User: The target is the bacterial large ribosomal subunit protein uL23: MSKHPYQILDRPLLTERATDRQTMARPQYTFKVAVDSNKVEIRRAIEQAFNVRVVGVNTVMVKGKRKRLRTAKLGRRPDWKKAIVTLAEGDSINLI
The starting antibody Fv is: VH: QVQLVESGGVVVQPGGSLRLSCAASGFTVSKYNMHWVRQAPGKGLEWVSLIIGGGGATHYSDSVKGRFTISRDNSKNSLYLQMNSLRTEDTALYYCAKGVSSPYKLLVMAAWGQGTLVTVSS VL: QSVLTQPPSASGTPGQRVTISCSGSSADDEDDDVNWYQHLPGTAPKLLIYSNNKRASGVPDRFSGSKSGTSASLAISGLQSEDEADYYCAAAENMFSAVFGGGTKLTVL

In silico complex, binder last:
Amino acid sequence: MSKHPYQILDRPLLTERATDRQTMARPQYTFKVAVDSNKVEIRRAIEQAFNVRVVGVNTVMVKGKRKRLRTAKLGRRPDWKKAIVTLAEGDSINLI
Amino acid sequence: QVQLVESGGVVVQPGGSLRLSCAASGFTVSKYNMHWVRQAPGKGLEWVSLIIGGGGATHYSDSVKGRFTISRDNSKNSLYLQMNSLRTEDTALYYCAKGVSSPYKLLVMAAWGQGTLVTVSS
Amino acid sequence: QSVLTQPPSASGTPGQRVTISCSGSSADDEDDDVNWYQHLPGTAPKLLIYSNNKRASGVPDRFSGSKSGTSASLAISGLQSEDEADYYCAAAENMFSAVFGGGTKLTVL
């Protein structure tokens, strides 16, 4: 059973590094994705959601930062997964 | 100067079909995210549909999914909304909106038309 | 579907500062960008603020936006009679779909 793109793709991530990647011959875009997603699911989701060809996916698990809660209990933001998606030459997600 | 002009809003009966048009000038429709947004009488704004710039992937609100189809025609620089199986709750002023071309701002609606009124009544 | 809550109305006198709140119902949406729109009845809606705090082209600097956690705010300083309008916040429902707040009718007294 394939997951719907909305279950896999959370949001695009715009960082200084992500901005640089958009201008490459094979553009790269960074997304926050479901922690239980894999590269095949992510590629499929991007291709369906944007109608583009994906030639590569790299994922990074980002550990949630610890923080002190107002109740004096130690709290932590959830771990999250980052995906760097490489498109085929000539494709892009929105022209800039 | 960016301009968006909607047309095609009329009175139709429930179960009917209608196609709305949005003529764009001052920019190339296919390069930008384009949206339909509606406002029912006495209510707030409700997002309806998106067609993404470039590849043209389409997305819909749950309230219209399966009944409405967003499309564009590059030769006429126009956006369309095909509405089928219309219901009384689809009665609204329908706006066409120009997004931006950034993948990081998919849901920013930078310029809007004046709207076209669709009335669904028996 | 996510809900964005705005007060149904707000008011102020010319020259005053007015704020309009927008809060989400989702517990983990503190990273969502919020956009703000002005809608004068009988005209096209107009983008005021995008990405929480960035003014759209042509928007006076007396309009400002901010966000703290899941709560966003539109501030209008130096209130003018032409600011009387409906104001909507908007955010992502998911990556590909938007939700608007219920709107705030601003009256300039």
């Amino acid at each position: 059973m394939s997951k719907h793109p909305y279950q896999i793709l959370d949001r695009p991530l715009l960082t200084e590094r992500a901005t640089d990647r958009q201008t490459m011959a094979r553009p790269q875009y960074t997304f926050k994705v479901a922690v239980d997603s894999n590269k095949v699911e992510i590629r499929r989701a991007i291709e369906q959601a944007f109608n583009v060809r994906v030639v590569g996916v790299n994922t990074v698990m980002v550990k949630g930062k610890r923080k002190r809660l107002r109740t004096a209990k130690l709290g932590r933001r959830p771990d999250w997964k980052k995906a760097i998606v490489t498109l085929a030459e000539g494709d892009s997600i929105n022209l800039i | 100067q960016v301009q968006l002009v909607e047309s095609g809003g009329v009175v139709v009966q429930p179960g009917g079909s209608l196609r709305l048009s949005c003529a764009a000038s001052g920019f190339t429709v296919s390069k930008y995210n384009m949206h339909w947004v509606r406002q029912a009488p006495g209510k707030g704004l409700e997002w309806v549909s998106l067609i993404i710039g470039g590849g043209g992937a389409t997305h819909y609100s749950d309230s219209v999914k399966g009944r409405f189809t967003i499309s564009r025609d590059n030769s006429k620089n126009s956006l369309y909304l095909q509405m089928n199986s219309l219901r009384t709750e689809d009665t609204a002023l329908y706006y066409c909106a120009k997004g931006v071309s950034s993948p990081y701002k998919l849901l920013v609606m930078a310029a809007w038309g004046q709207g076209t009124l669709v009335t669904v009544s028996s | 579907q996510s809900v964005l809550t705005q007060p149904p109305s707000a008011s102020g006198t010319p020259g005053q500062r007015v704020t309009i709140s927008c809060s989400g119902s989702s517990a983990d949406d503190e990273d969502d960008d919020v956009n703000w729109y002005q809608h004068l009845p009988g005209t096209a809606p107009k983008l005021l603020i995008y990405s929480n705090n960035k003014r759209a082209s042509g928007v006076p600097d007396r309009f400002s936006g901010s966000k703290s956690g899941t709560s966003a705010s539109l501030a209008i300083s130096g209130l003018q009679s032409e600011d009387e309008a409906d104001y909507y916040c908007a955010a992502a429902e998911n990556m590909f779909s938007a939700v608007f707040g219920g709107g705030t009718k601003l009256t300039v007294l």
Where does it sit?

Model: Numbering each chain sequentially, heavy Ile52, heavy Ala57 and light Phe96 gather around target Phe50. Heavy CDR3 lies along target Ile93 to Leu95 and reaches Pro12 to Leu14, while acidic light CDR1 residues meet target Arg11 and Arg77. Every structure and outcome here comes from computer prediction, with no laboratory measurement.

User: What happens with heavy proline 103 to arginine and light phenylalanine 96 to methionine?

Model: The modelled interface deteriorates sharply, leaving no reliable pose. Heavy Pro103 originally rests against target Tyr29, Ile93 and Asn94, and light Phe96 against Tyr6, Leu9, Ala49 and Phe50. Either substitution could disturb these largely nonpolar contacts.

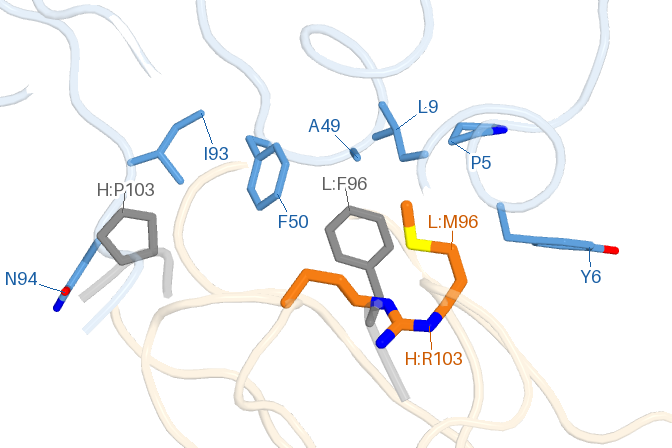
Heavy proline 103 to arginine and light phenylalanine 96 to methionine near target Phe50 and Ile93, with old side chains gray, new ones orange and target residues blue. Each close-up shows one of several predicted models, with close polar atoms joined by dashes; the text counts only contacts that most of the models share.

User: And heavy glycine 55 to lysine?

Model: Predicted binding is improved, making this the working design. Glycine offers a backbone hydrogen bond to target Asn51. Lysine lies against Asn51 and Asp91 and forms a salt bridge with the latter, which probably explains the gain.

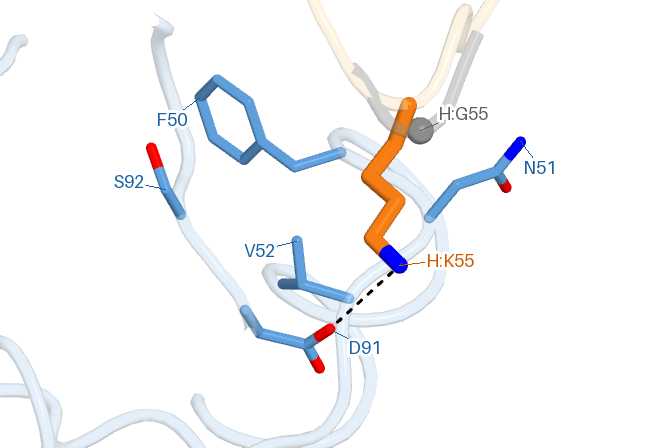
Heavy glycine 55 to lysine, beside target Asn51 and Asp91.

User: Heavy isoleucine 52 and serine 101, both to leucine?

Model: The pair is predicted to be very damaging. Heavy Leu52 still meets target Phe50, and heavy Leu101 contacts Leu95 and Ile96, where serine now only grazes Asn94 and Leu95. These contacts don't explain the loss.

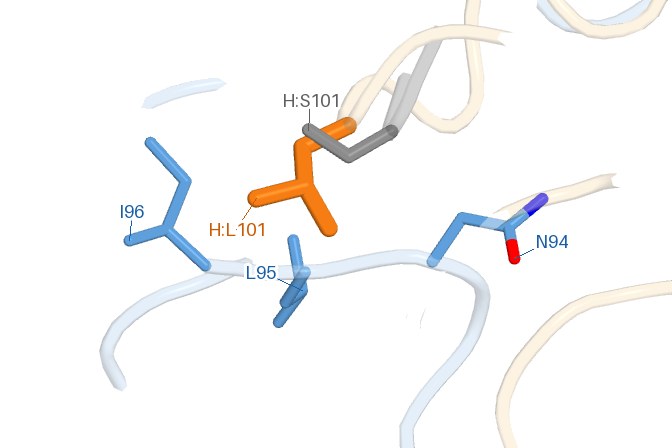
Heavy serine 101 to leucine, by target Leu95 and Ile96.

User: How about heavy glycine 54 to asparagine with heavy valine 108 to threonine?

Model: Predicted binding is essentially unchanged, so neither is kept. Asparagine settles against target Leu95, which glycine only brushes, and heavy position 108 makes no lasting contact either way. Added contact need not bring a benefit.

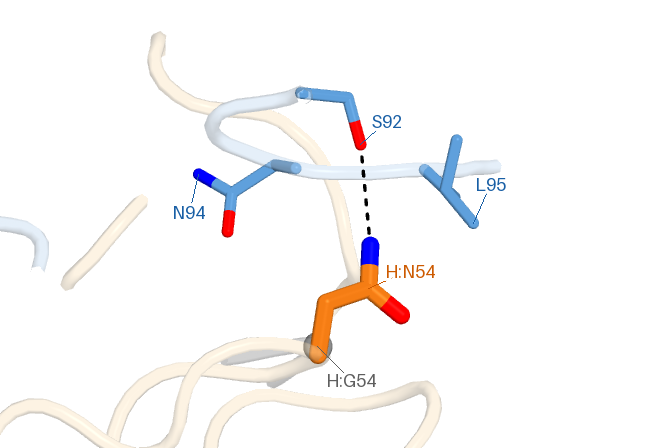
Heavy glycine 54 to asparagine, near target Leu95.

User: Heavy tyrosine 104 to phenylalanine, plus light glutamate 30 to aspartate?

Model: Predicted binding is greatly reduced, and the pose becomes uncertain. Phenylalanine lacks the hydroxyl that can bond to target Gln22, while the shorter aspartate may struggle to reach glutamate's salt-bridge partners, target Lys67 and Arg77. Either could be responsible.

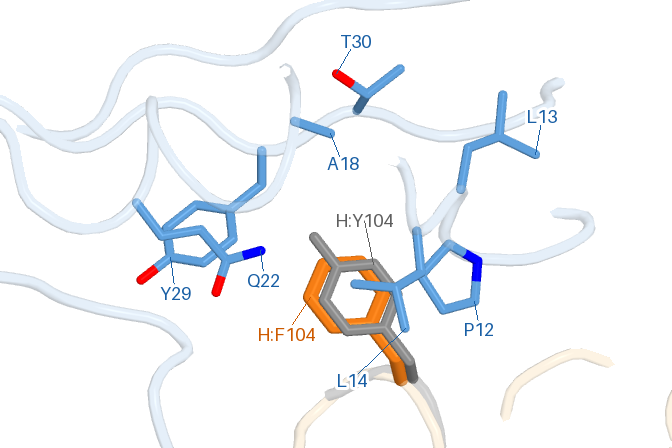
Heavy tyrosine 104 to phenylalanine, among target Pro12, Leu13, Leu14 and Gln22.

User: What does heavy alanine 57 to threonine do?

Model: Alone, it is predicted to be severely damaging, with no dependable pose. Alanine's methyl group sits against target Phe50 and Asn51, apparently with little room for anything larger.

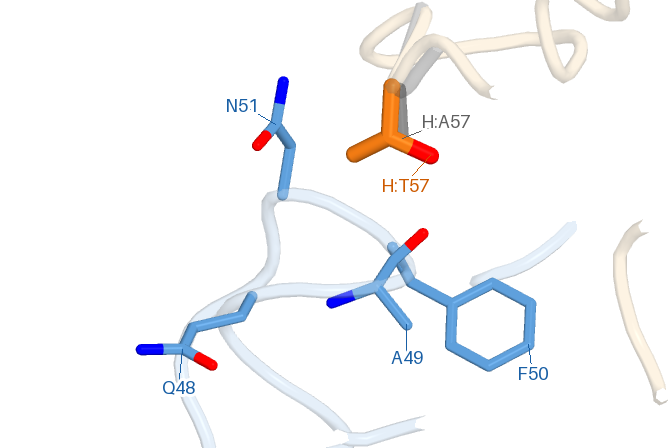
Heavy alanine 57 to threonine, overlaid on the earlier pose by target Phe50 and Asn51.

User: Heavy serine 101 to glutamate, with light phenylalanine 96 to methionine?

Model: The modelled interface deteriorates badly, and no convincing pose emerges. Glutamate would bring charge near target Leu95, and methionine removes the ring beside target Tyr6 and Phe50. Their effects can't be separated.

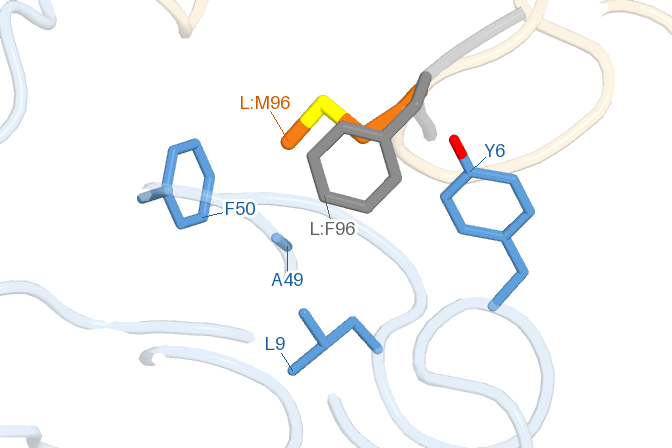
Light phenylalanine 96 to methionine, near target Tyr6, Leu9 and Phe50.

User: And heavy isoleucine 52 to threonine with heavy glycine 53 to aspartate?

Model: Predicted binding is much reduced, without a trustworthy pose. Threonine offers target Phe50 less nonpolar surface, and aspartate adds charge where glycine skims target Asn94. Both may contribute.

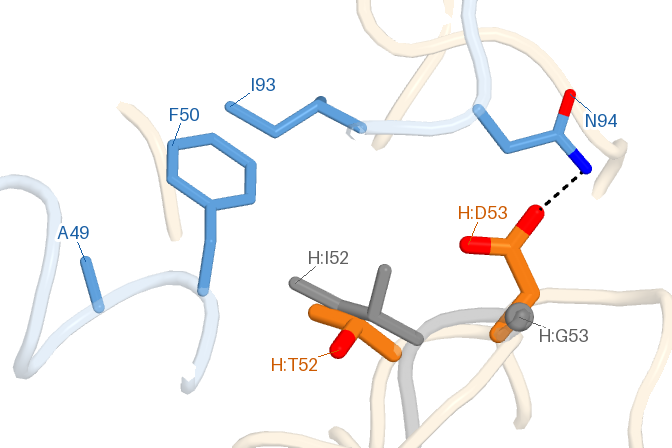
Heavy isoleucine 52 to threonine and glycine 53 to aspartate, near target Phe50 and Asn94.

User: Heavy alanine 57 to glutamine, alongside heavy serine 101 to leucine?

Model: This design is predicted to be highly damaging, and its placement is unresolved. Crowding at target Phe50 and Asn51 would fit the threonine result, though heavy Leu101 may share the blame.

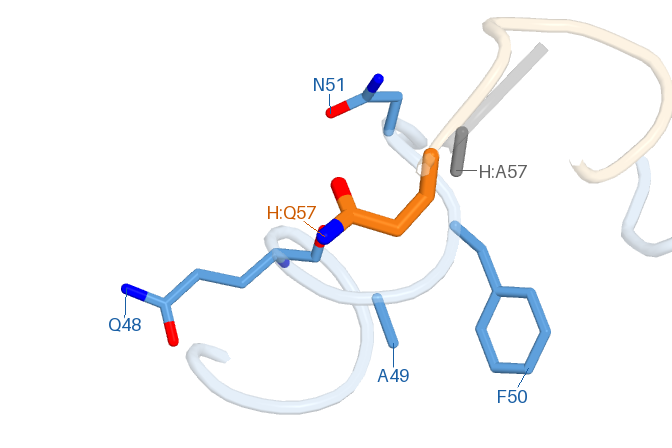
Heavy alanine 57 to glutamine, facing target Phe50 and Asn51.

User: What about heavy valine 100 to tyrosine and light serine 97 to isoleucine?

Model: The modelled interface improves, and both enter the working design. Light Ile97 reaches target Tyr6, which serine does not steadily touch, while heavy position 100 remains without stable contact. Covering that ring plausibly helps, but neither substitution is isolated.

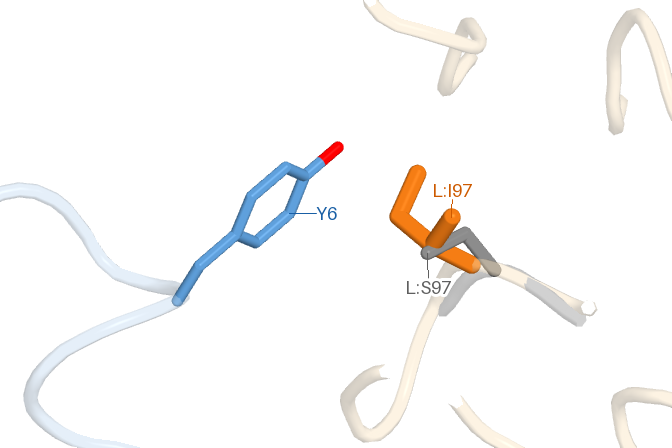
Light serine 97 to isoleucine, next to target Tyr6.

User: Light aspartate 28 to serine and light phenylalanine 96 to leucine?

Model: Predicted binding is reduced. Leucine keeps target Tyr6, Ala49 and Phe50 but loses Leu9, and heavy His59 stops resting on Tyr6. Light position 28 has no persistent contact, so the smaller side chain at 96 is the likelier cause, despite a new salt bridge between light Asp29 and target Lys32.

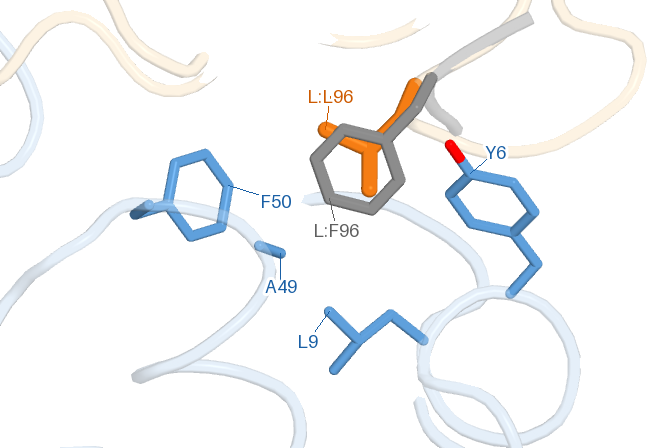
Light phenylalanine 96 to leucine, among target Tyr6, Leu9, Ala49 and Phe50.

User: Heavy glycine 53 to aspartate by itself?

Model: The modelled interface deteriorates. Aspartate only brushes target Ile93, Asn94 and Leu95, gaining no charged partner. The loop may need glycine's small size or flexibility.

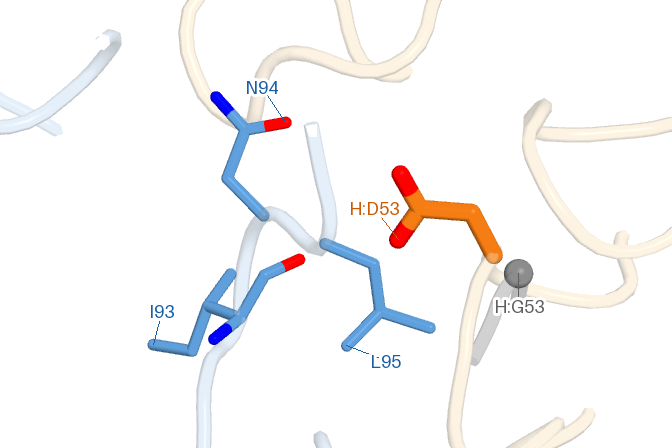
Heavy glycine 53 to aspartate, by target Ile93, Asn94 and Leu95.

User: Heavy glycine 53 to isoleucine with heavy lysine 55 to tyrosine?

Model: Together they are predicted to be very damaging, yielding no credible pose. Tyrosine cannot reproduce the salt bridge to target Asp91, and isoleucine may crowd the loop near target Asn94.

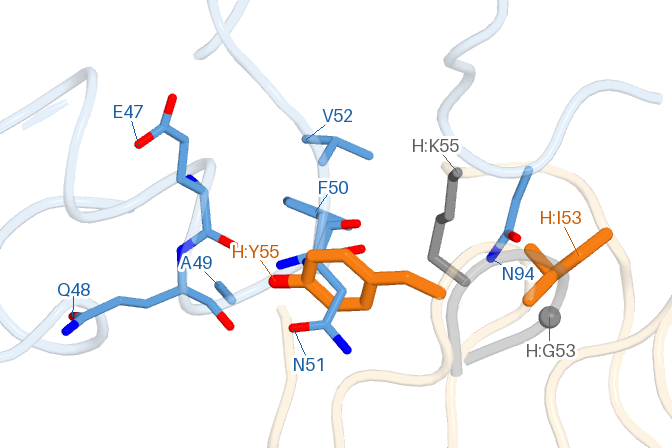
Heavy glycine 53 to isoleucine and lysine 55 to tyrosine, overlaid on the earlier pose near target Asn51 and Asn94.

User: Heavy alanine 57 and light phenylalanine 96, both to methionine?

Model: Predicted binding is steeply reduced, with the pose again in doubt. Both original residues touch target Phe50, so added bulk at one, a lost ring at the other, or both could unsettle that patch.

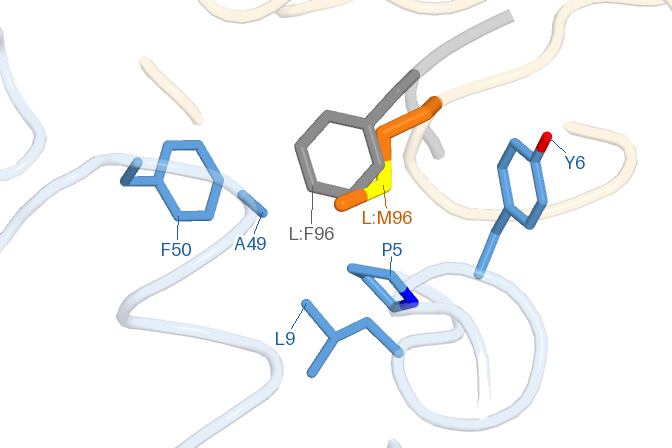
Light phenylalanine 96 to methionine, beside target Tyr6 and Phe50.

User: And heavy serine 102 to arginine?

Model: It is predicted to be damaging. Serine has only marginal contact with target Asn94, and arginine adds just a glancing one with Ile96. Its charge finds no partner, though the contacts offer no firm explanation.

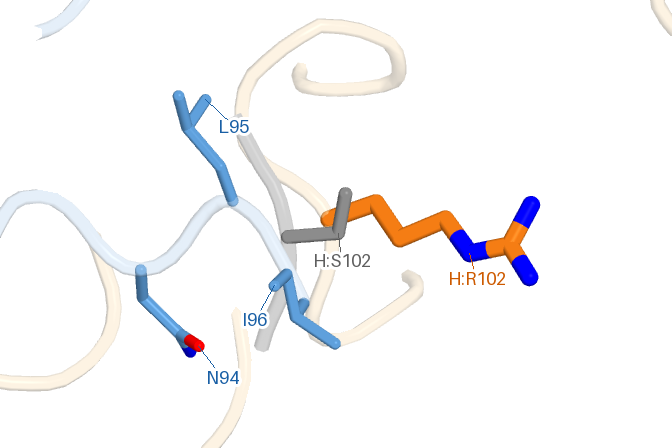
Heavy serine 102 to arginine, near target Asn94 and Ile96.

User: Heavy serine 101 to glycine with heavy proline 103 to isoleucine?

Model: Predicted binding is improved, and the working design takes both. Heavy Gly101 trades serine's packing on target Leu95 for a hydrogen bond between backbones. Heavy Ile103 keeps proline's contacts with target Ile93 and Asn94, adds Pro12, Phe31 and Phe50, and hydrogen-bonds to Asn94 through its backbone. Filling this hydrophobic patch and drawing the backbones together may both help.

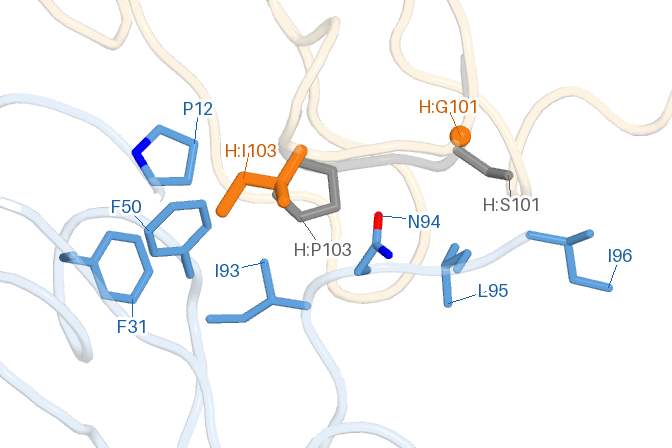
Heavy serine 101 to glycine and proline 103 to isoleucine, with target Phe31, Phe50, Asn94 and Leu95.

User: Heavy lysine 55 to threonine and heavy alanine 57 to isoleucine?

Model: The modelled interface deteriorates greatly. Threonine touches target Phe50 but gives up the Asp91 salt bridge. Isoleucine adds contact with target Ala49, while heavy His59 loses its hold there, again suggesting crowding.

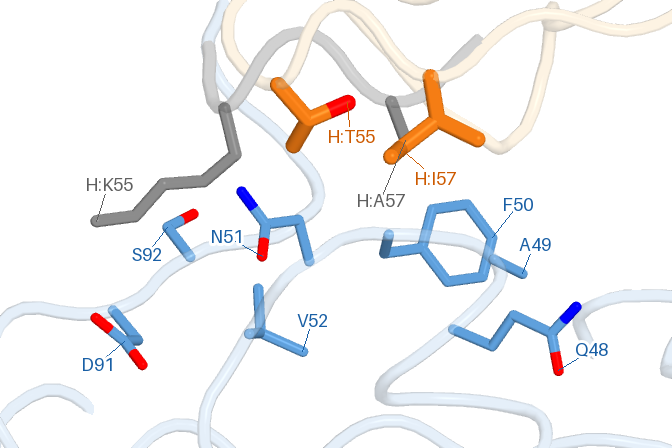
Heavy lysine 55 to threonine and alanine 57 to isoleucine, near target Ala49, Phe50 and Asp91.

User: Heavy isoleucine 52 to tyrosine, with light aspartate 32 to methionine?

Model: Predicted binding is strongly reduced. Tyrosine still meets target Phe50, but methionine forfeits the salt bridge to target Arg11. Heavy Lys55 also ends up near the like-charged target Arg53, so several effects may combine.

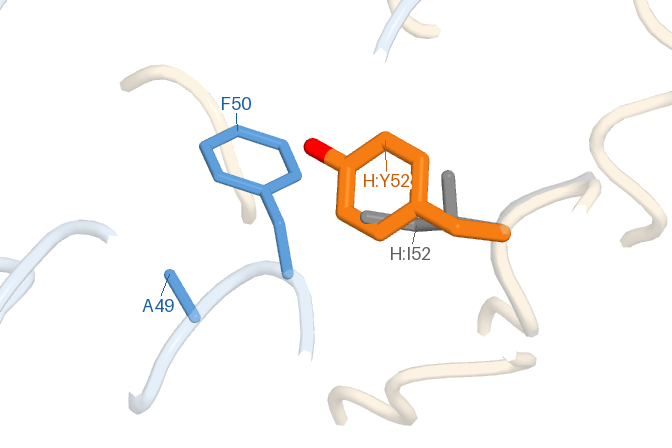
Heavy isoleucine 52 to tyrosine, by target Ala49 and Phe50.

User: Which design comes out best overall?

Model: The one carrying heavy Lys55, Tyr100, Gly101 and Ile103 with light Ile97. Its modelled interface is confident and far better than the starting one: VH: QVQLVESGGVVVQPGGSLRLSCAASGFTVSKYNMHWVRQAPGKGLEWVSLIIGGKGATHYSDSVKGRFTISRDNSKNSLYLQMNSLRTEDTALYYCAKGYGSIYKLLVMAAWGQGTLVTVSS VL: QSVLTQPPSASGTPGQRVTISCSGSSADDEDDDVNWYQHLPGTAPKLLIYSNNKRASGVPDRFSGSKSGTSASLAISGLQSEDEADYYCAAAENMFIAVFGGGTKLTVL

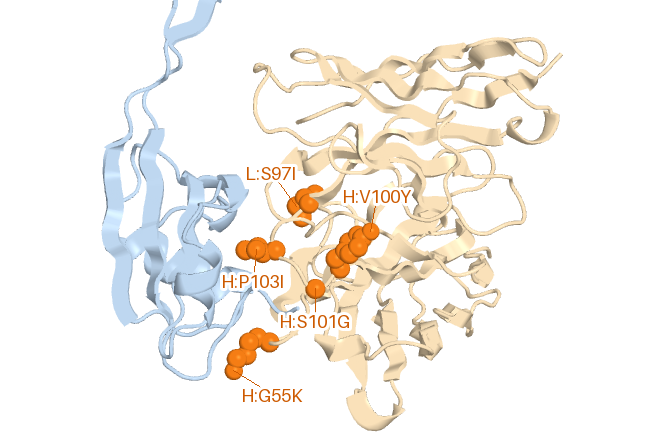
The final complex, with the target pale blue, the binder pale orange and substituted side chains as orange spheres.

User: What does this target want from a binder?

Model: The predictions favor nonpolar cover around target Phe50 and Tyr6, supplied by heavy Ile52 and Ile103 and light Met95, Phe96 and Ile97. Heavy Tyr104 covers target Pro12 to Leu14 and bonds to Gln22, heavy His59 bonds to Tyr6 and Ala49, and heavy Gly101 pairs its backbone with Leu95.

They also favor matched charges: heavy Lys55 for target Asp91, and light Glu30 and Asp32 for target Arg77 and Arg11.

They disfavor enlarging heavy Ala57 or Gly53 and placing arginine at heavy 102. Every design replacing heavy Ile52, heavy Lys55 or light Phe96 also fares worse, although those substitutions always come paired with another.